# Tuning a nanobody against a SPOR domain

How can a flexible loop grip a surface that mixes exposed backbone, hydrophobic side chains and charges of both signs? Any polar group it buries gives up water and needs a partner in return. That is the problem posed by this site on a SPOR domain-containing protein from an unclassified Azospirillum.

Target sequence: RAAPAATPAPTPAVVGGSGGWRVQLASVRSEGEAAAEWRRLAGRHSDALGGLSMHVAKVDLGPKGVFYRVQGAGADEARAKSVCAQLRAQNVGCVVVRP

Starting nanobody (VHH): QVQLQESGGGLVQAGGSLRLSCAASGRISSIAGSGWFRKAPGKEREFVAAIDLSGRSTYYADSVKGRFAFSRDNAKNTVYLQMNSLKPEDTAVYYCVATPNRIAPDFFEDYLLYWGQGTQVTVSS

All structures and binding outcomes here come from computation, not experiment. Numbering runs sequentially along each chain, without an antibody scheme. Residues belong to the binder unless assigned to the target.

The starting design engages mainly through CDR3, where R102 pairs with target E33 and D106 with target R69. Each trial mutates the template, meaning the best design so far.

## Trial 1: S30G, Y59E, P100I, L113R

Q: What follows from mutating all three CDRs together?

A: Predicted affinity is far lower. In CDR3, P100 and L113 rest against the target's loop around V92. Losing proline's rigidity and adding a charge there may disturb the fit, but the variant has no reliable pose to inspect.

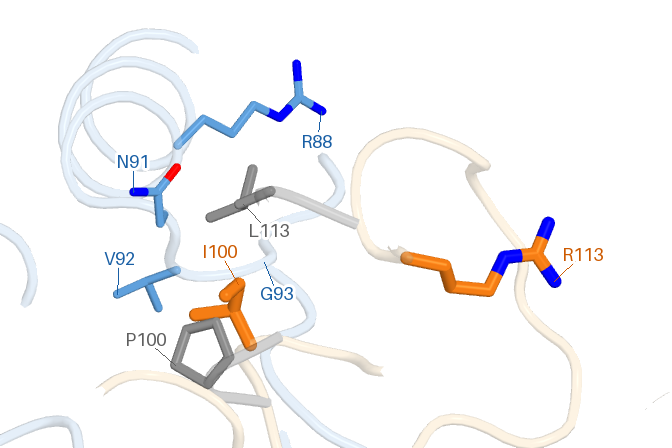
P100I and L113R near target N91, V92 and G93, with old side chains gray, new ones orange and target residues blue. These views use one predicted model apiece and draw its polar contacts as dashes; the text follows the consensus of the predictions, so the two can differ.

## Trial 2: A104L, D110F, Y111N, Y114S

Q: How does redistributing CDR3's bulk play out?

A: The variant is expected to be a much weaker binder. Y111 covers target G93 and V95, and Y114 lies against target N91. Small polar replacements probably cover less, though no trustworthy pose emerges.

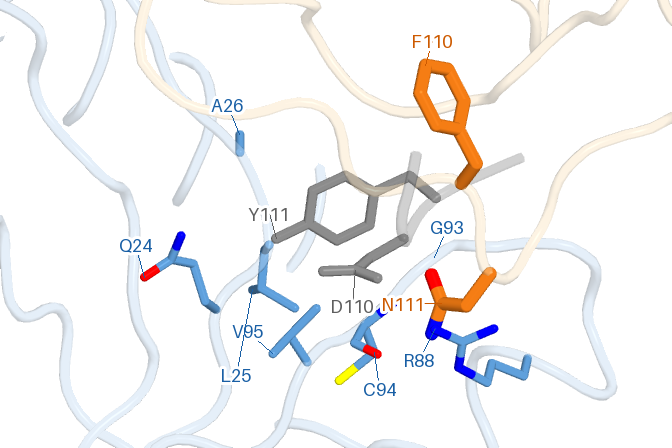
Y111N and D110F overlaid on the template's pose, near target Q24, G93 and V95.

## Trial 3: I28T, N101T, A104V

Q: What do three branched replacements do?

A: The predicted effect is strongly negative. N101 hydrogen-bonds to the backbone of target L25 and G93, and A104 meets target F67. Branching could crowd this stretch, but the variant's placement is too uncertain to tell.

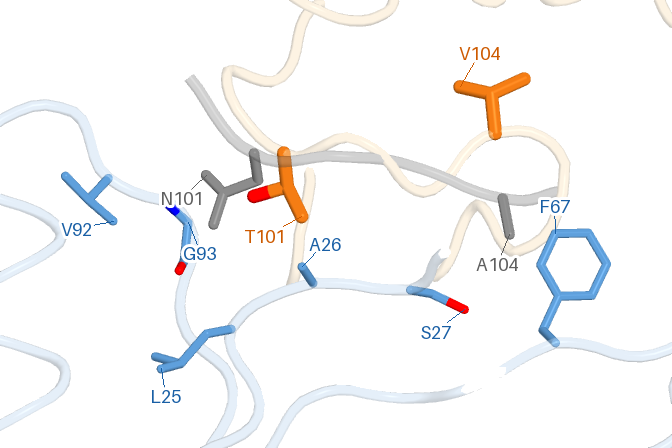
N101T and A104V near target L25, F67 and G93.

## Trial 4: P100S, D106E, F107D, L113E

Q: What happens when CDR3 becomes more acidic?

A: Predicted affinity is higher, and this becomes the template. Where F107 lay against target Q24, D107 hydrogen-bonds to target S27 and takes over the salt bridge to target R69. The longer E106 now pairs with target R29 and lies along target K64 and F67.

S100 hydrogen-bonds to target N91's backbone, while E113 only grazes the loop that leucine covered. Matching acids to a basic patch plausibly helps, though no mutation is isolated.

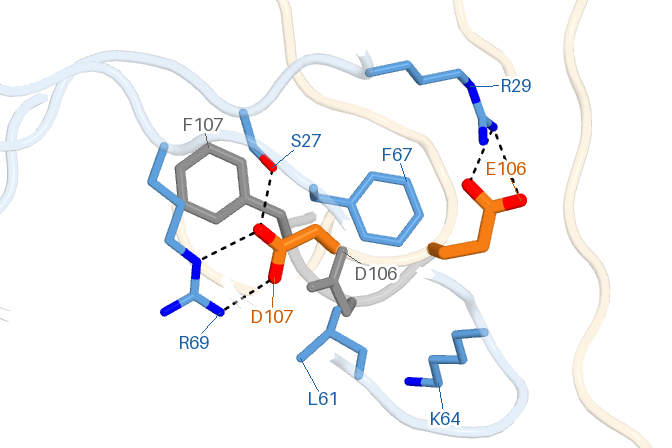
F107D and D106E near target S27, R29, K64 and R69.

## Trial 5: D110E

Q: Does one extra methylene in CDR3 matter?

A: The variant is expected to be a stronger binder and becomes the template. D110 skims target V95, and E110 additionally brushes target Q24 and R69. Such light contacts explain little. The benefit may be indirect, since S100 gains a backbone hydrogen bond with target N91, and N101 now touches target L41 and V92.

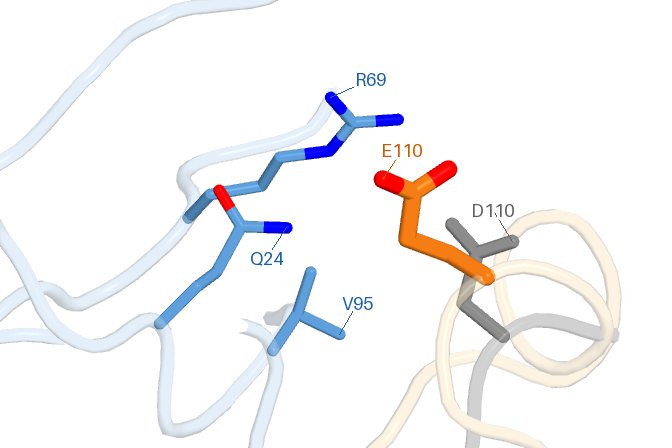
D110E near target Q24, R69 and V95.

## Trial 6: N101T, I103V, L112V

Q: How does trimming three CDR3 side chains fare?

A: Predicted affinity is much lower. V103 settles against target S27, but T101 loses asparagine's hydrogen bonds to the backbone of target L25 and G93, and its packing too. That loss may contribute, whereas position 112 makes no lasting contact either way.

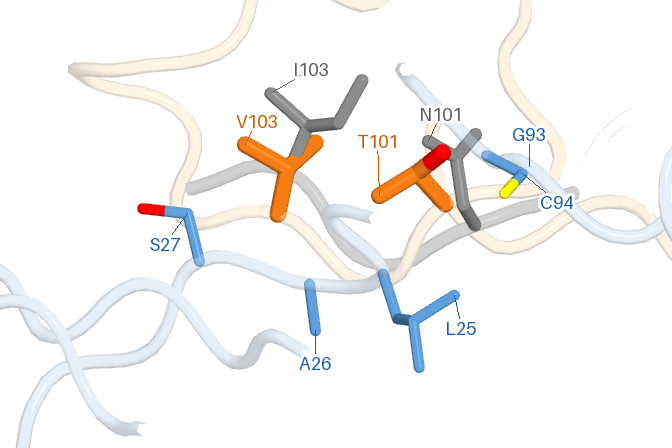
N101T and I103V near target L25, S27 and G93.

## Trial 7: S30L, T99I, D107N, Y114I

Q: What comes of three aliphatic replacements and an amide?

A: A far weaker binder is expected, with no dependable pose. Positions 30, 99 and 114 have little or no target contact in the template. Suspicion therefore falls on N107, which keeps aspartate's shape but lacks the charge to pair with target R69.

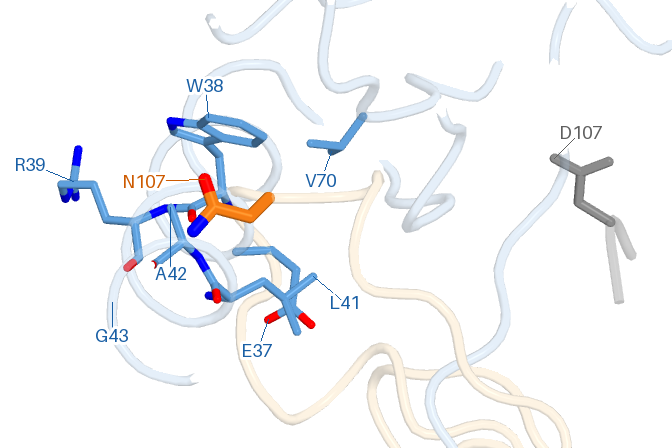
D107N overlaid on the template's pose, with target E37, W38 and R39.

## Trial 8: I28T, N101I, A104P, Y111F

Q: How does a more hydrophobic CDR3 perform?

A: The predicted effect is large and negative, and the pose shifts. I101 packs broadly but cannot replace asparagine's side-chain hydrogen bonds. P104 reaches target R29 but loses alanine's backbone bond with target S27, and F111 loses tyrosine's bonds to target Q24 and A26. Together, these polar losses may outweigh the added packing.

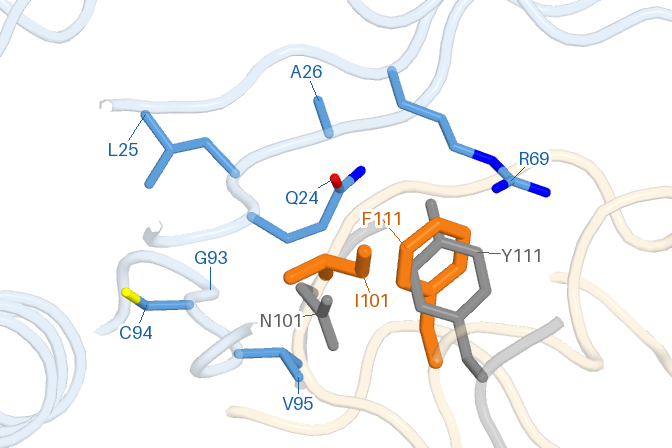
N101I and Y111F near target Q24, L25, A26 and G93.

## Trial 9: A32N, N101T, Y111F

Q: What does this mix of CDR1 and CDR3 mutations yield?

A: Predicted affinity is again far lower. N32 makes no lasting target contact, T101 packs only against target A26, and F111 lies on target Q24, A26 and S27. Losing the hydrogen bonds of both N101 and Y111 may leave target backbone unsatisfied.

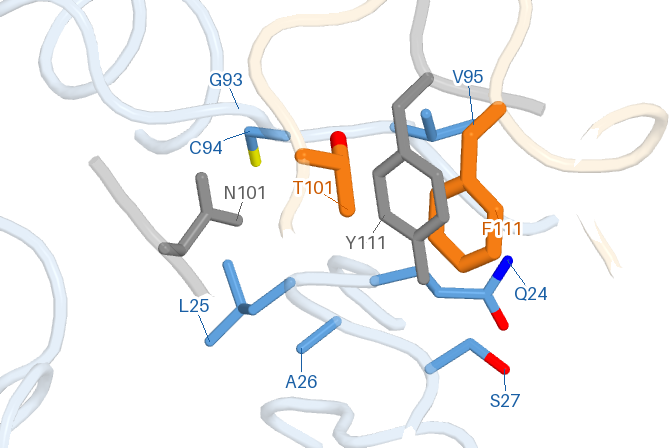
Y111F and N101T near target Q24, L25, A26 and G93.

## Trial 10: S30Y, N101Q, E110V

Q: What results from an added ring, a longer amide and one fewer acid?

A: The variant is expected to be a much weaker binder. Q101 touches target L25 and G93 without asparagine's hydrogen bonds, perhaps because its amide overshoots. Y30 only grazes target R44, and V110 loses glutamate's faint contact with target R69.

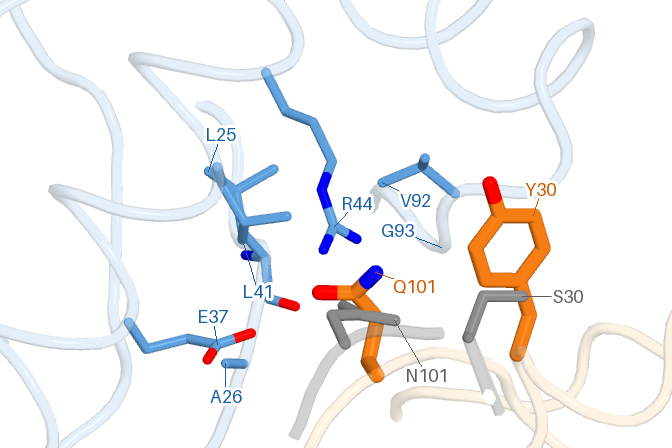
N101Q and S30Y near target L25, R44 and G93.

## Trial 11: A32N, I103V, A104P, Y111F

Q: How do these previously tried mutations behave together?

A: The predicted effect is positive, giving a new template. V103 packs against target S27, P104 against target S27, R29 and F67, and F111 against target Q24, A26 and S27. N32 still has no stable target contact.

The hydrogen bonds of A104 and Y111 disappear, but N101 keeps its own, unlike in trials 8 and 9. That anchor, with proline stiffening the loop, may make the exchange worthwhile.

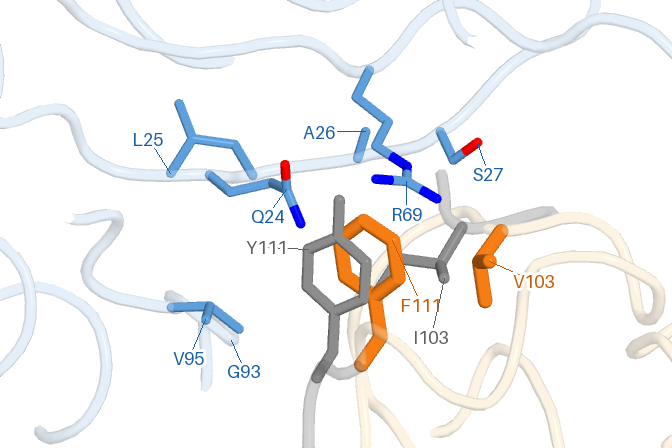
Y111F and I103V near target Q24, A26 and S27.

## Trial 12: D52N, N101T, L112V

Q: How does threonine at 101 fare in this setting?

A: Predicted affinity is higher, and all three mutations enter the template. T101 packs against target L25 and G93 without asparagine's hydrogen bonds, so those are not indispensable. N52 in CDR2 makes no lasting contact, and V112 skims target V95. In CDR1, R27 gains a hydrogen bond to target A89's backbone.

Trial 6 also contained T101, V103 and V112. The reversal therefore points to the setting created by N32, N52, P104 and F111, without singling out any one.

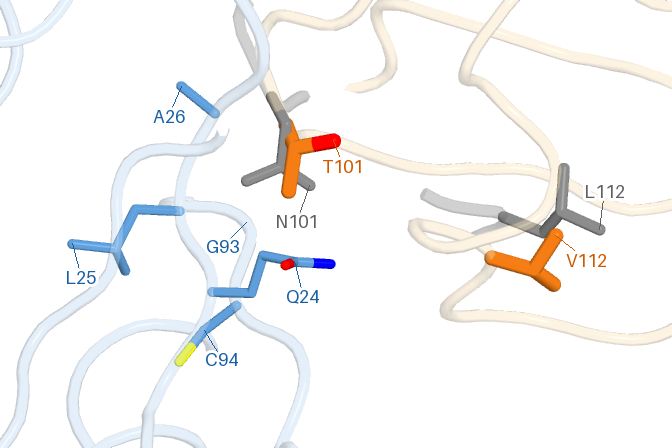
N101T and L112V near target L25, G93 and C94.

## Trial 13: S30G, D107F, E109Y, E110Y

Q: What happens when aromatics replace three CDR3 acids?

A: A much weaker binder is expected, and no convincing pose forms. F107 cannot reproduce aspartate's bonds to target S27 and R69. The starting design also has F107, but there D106 pairs with that arginine.

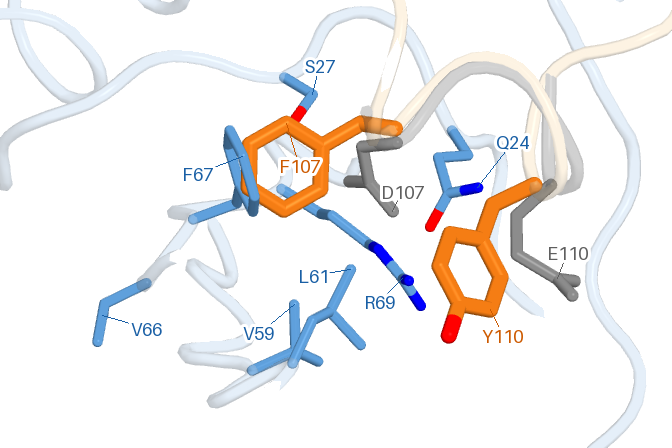
D107F and E110Y overlaid on the template's pose, near target Q24, S27 and R69.

## Trial 14: P104L, E106N, D107L, Y114F

Q: What if CDR3 trades proline and two acids for neutral side chains?

A: The predicted effect is strongly negative, and the binder docks differently. The salt bridges from 106 and 107 to target R29 and R69 vanish. N106 instead hydrogen-bonds to target S27 and E37, while L104 and L107 move toward target G93. The replaced residues probably helped hold the loop in register.

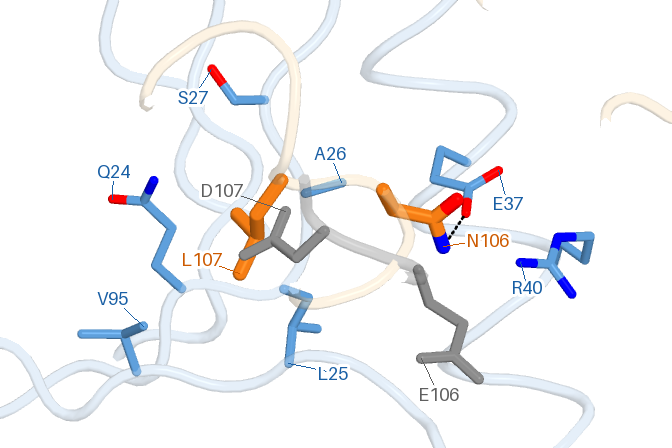
D107L and E106N near target Q24, S27 and E37.

## Trial 15: S30N, E106G, D107G, F111Y

Q: How does CDR3 respond to adjacent glycines?

A: Predicted affinity is far lower, with no credible pose. The glycines remove the acids facing target R29 and R69 and probably loosen the loop. Y111 is a less likely cause, since earlier templates carry it.

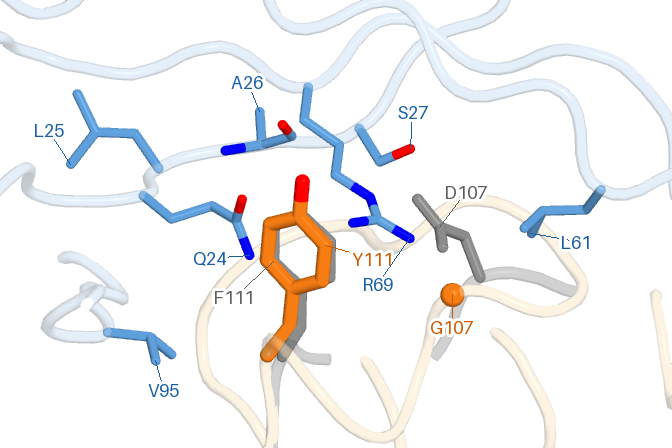
F111Y and D107G overlaid on the template's pose, near target Q24, S27 and R69.

## Trial 16: S100V, F111L, V112R

Q: What do two aliphatic replacements and an arginine bring to CDR3?

A: The variant is expected to be a far weaker binder. Leucine may not match F111's broad contact with target Q24, A26, S27 and R69, and R112 could be repelled by target R88. Without a reliable pose, both remain conjecture.

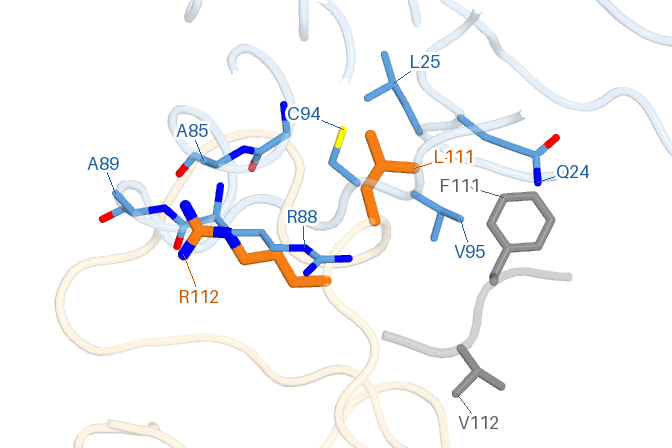
F111L and V112R overlaid on the template's pose, near target Q24, R88 and V95.

## Trial 17: R27Q, E106Q, E110Y

Q: What does neutralizing three charged positions do?

A: Predicted affinity is about the same, so the template stays. Q106 loses the salt bridge to target R29 but still packs against target K64 and F67. Y110 keeps glutamate's backbone bond to target Q24 and its packing on target R69, while Q27 touches target N91 without arginine's hydrogen bonds. These charges appear dispensable, which strengthens the case for D107 in trials 13 to 15.

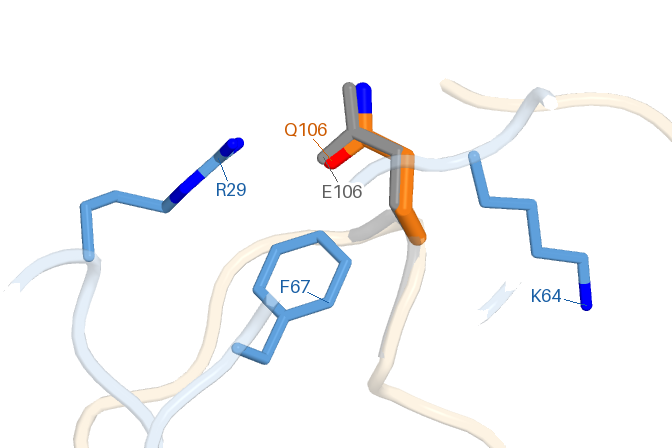
E106Q near target R29, K64 and F67.

## Trial 18: T101S, R102Y, D107E, Y114Q

Q: What follows from a tyrosine at 102 and a longer acid at 107?

A: The predicted effect is heavily negative, and the pose is unresolved. Tyrosine cannot replace R102's salt bridges to target E33 and E37. E107 keeps its charge but may be too long to engage both target S27 and R69.

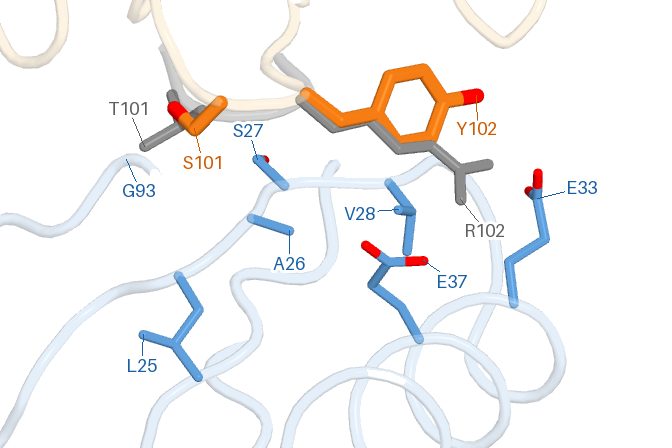
R102Y and T101S near target L25, E33 and E37.

## What this target wants from a binder

The best design comes from trial 12, and its predicted affinity is far higher than the starting design's.

Final sequence: QVQLQESGGGLVQAGGSLRLSCAASGRISSINGSGWFRKAPGKEREFVAAINLSGRSTYYADSVKGRFAFSRDNAKNTVYLQMNSLKPEDTAVYYCVATSTRVPPEDFEEFVEYWGQGTQVTVSS

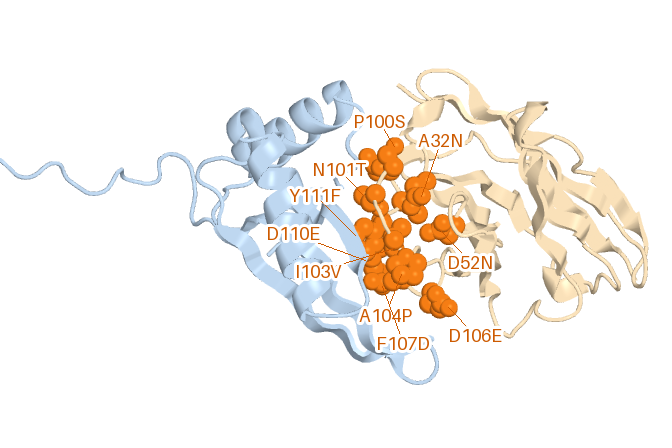
The final complex, with the target pale blue, the binder pale orange and side chains that differ from the start as orange spheres.

The predictions favor a CDR3 that lies along the target's Q24 to V28 strand with a charged anchor on either side. R102 pairs with target E33 and E37, and the short acid D107 engages target S27 and R69. Every variant replacing either fares much worse, although always alongside other mutations.

Compact T101, V103 and P104 and aromatic F111 supply packing, and appear to work best as a set. Positions 106 and 110 accept glutamate or certain long neutral side chains that preserve packing. At the rim, E113 pairs with target R88, while R27 and S30 meet target N91.

The predictions argue against removing the anchoring charges, putting glycines at 106 and 107, or shrinking the ring at 111. They also caution against changing position 101 without regard to the surrounding loop.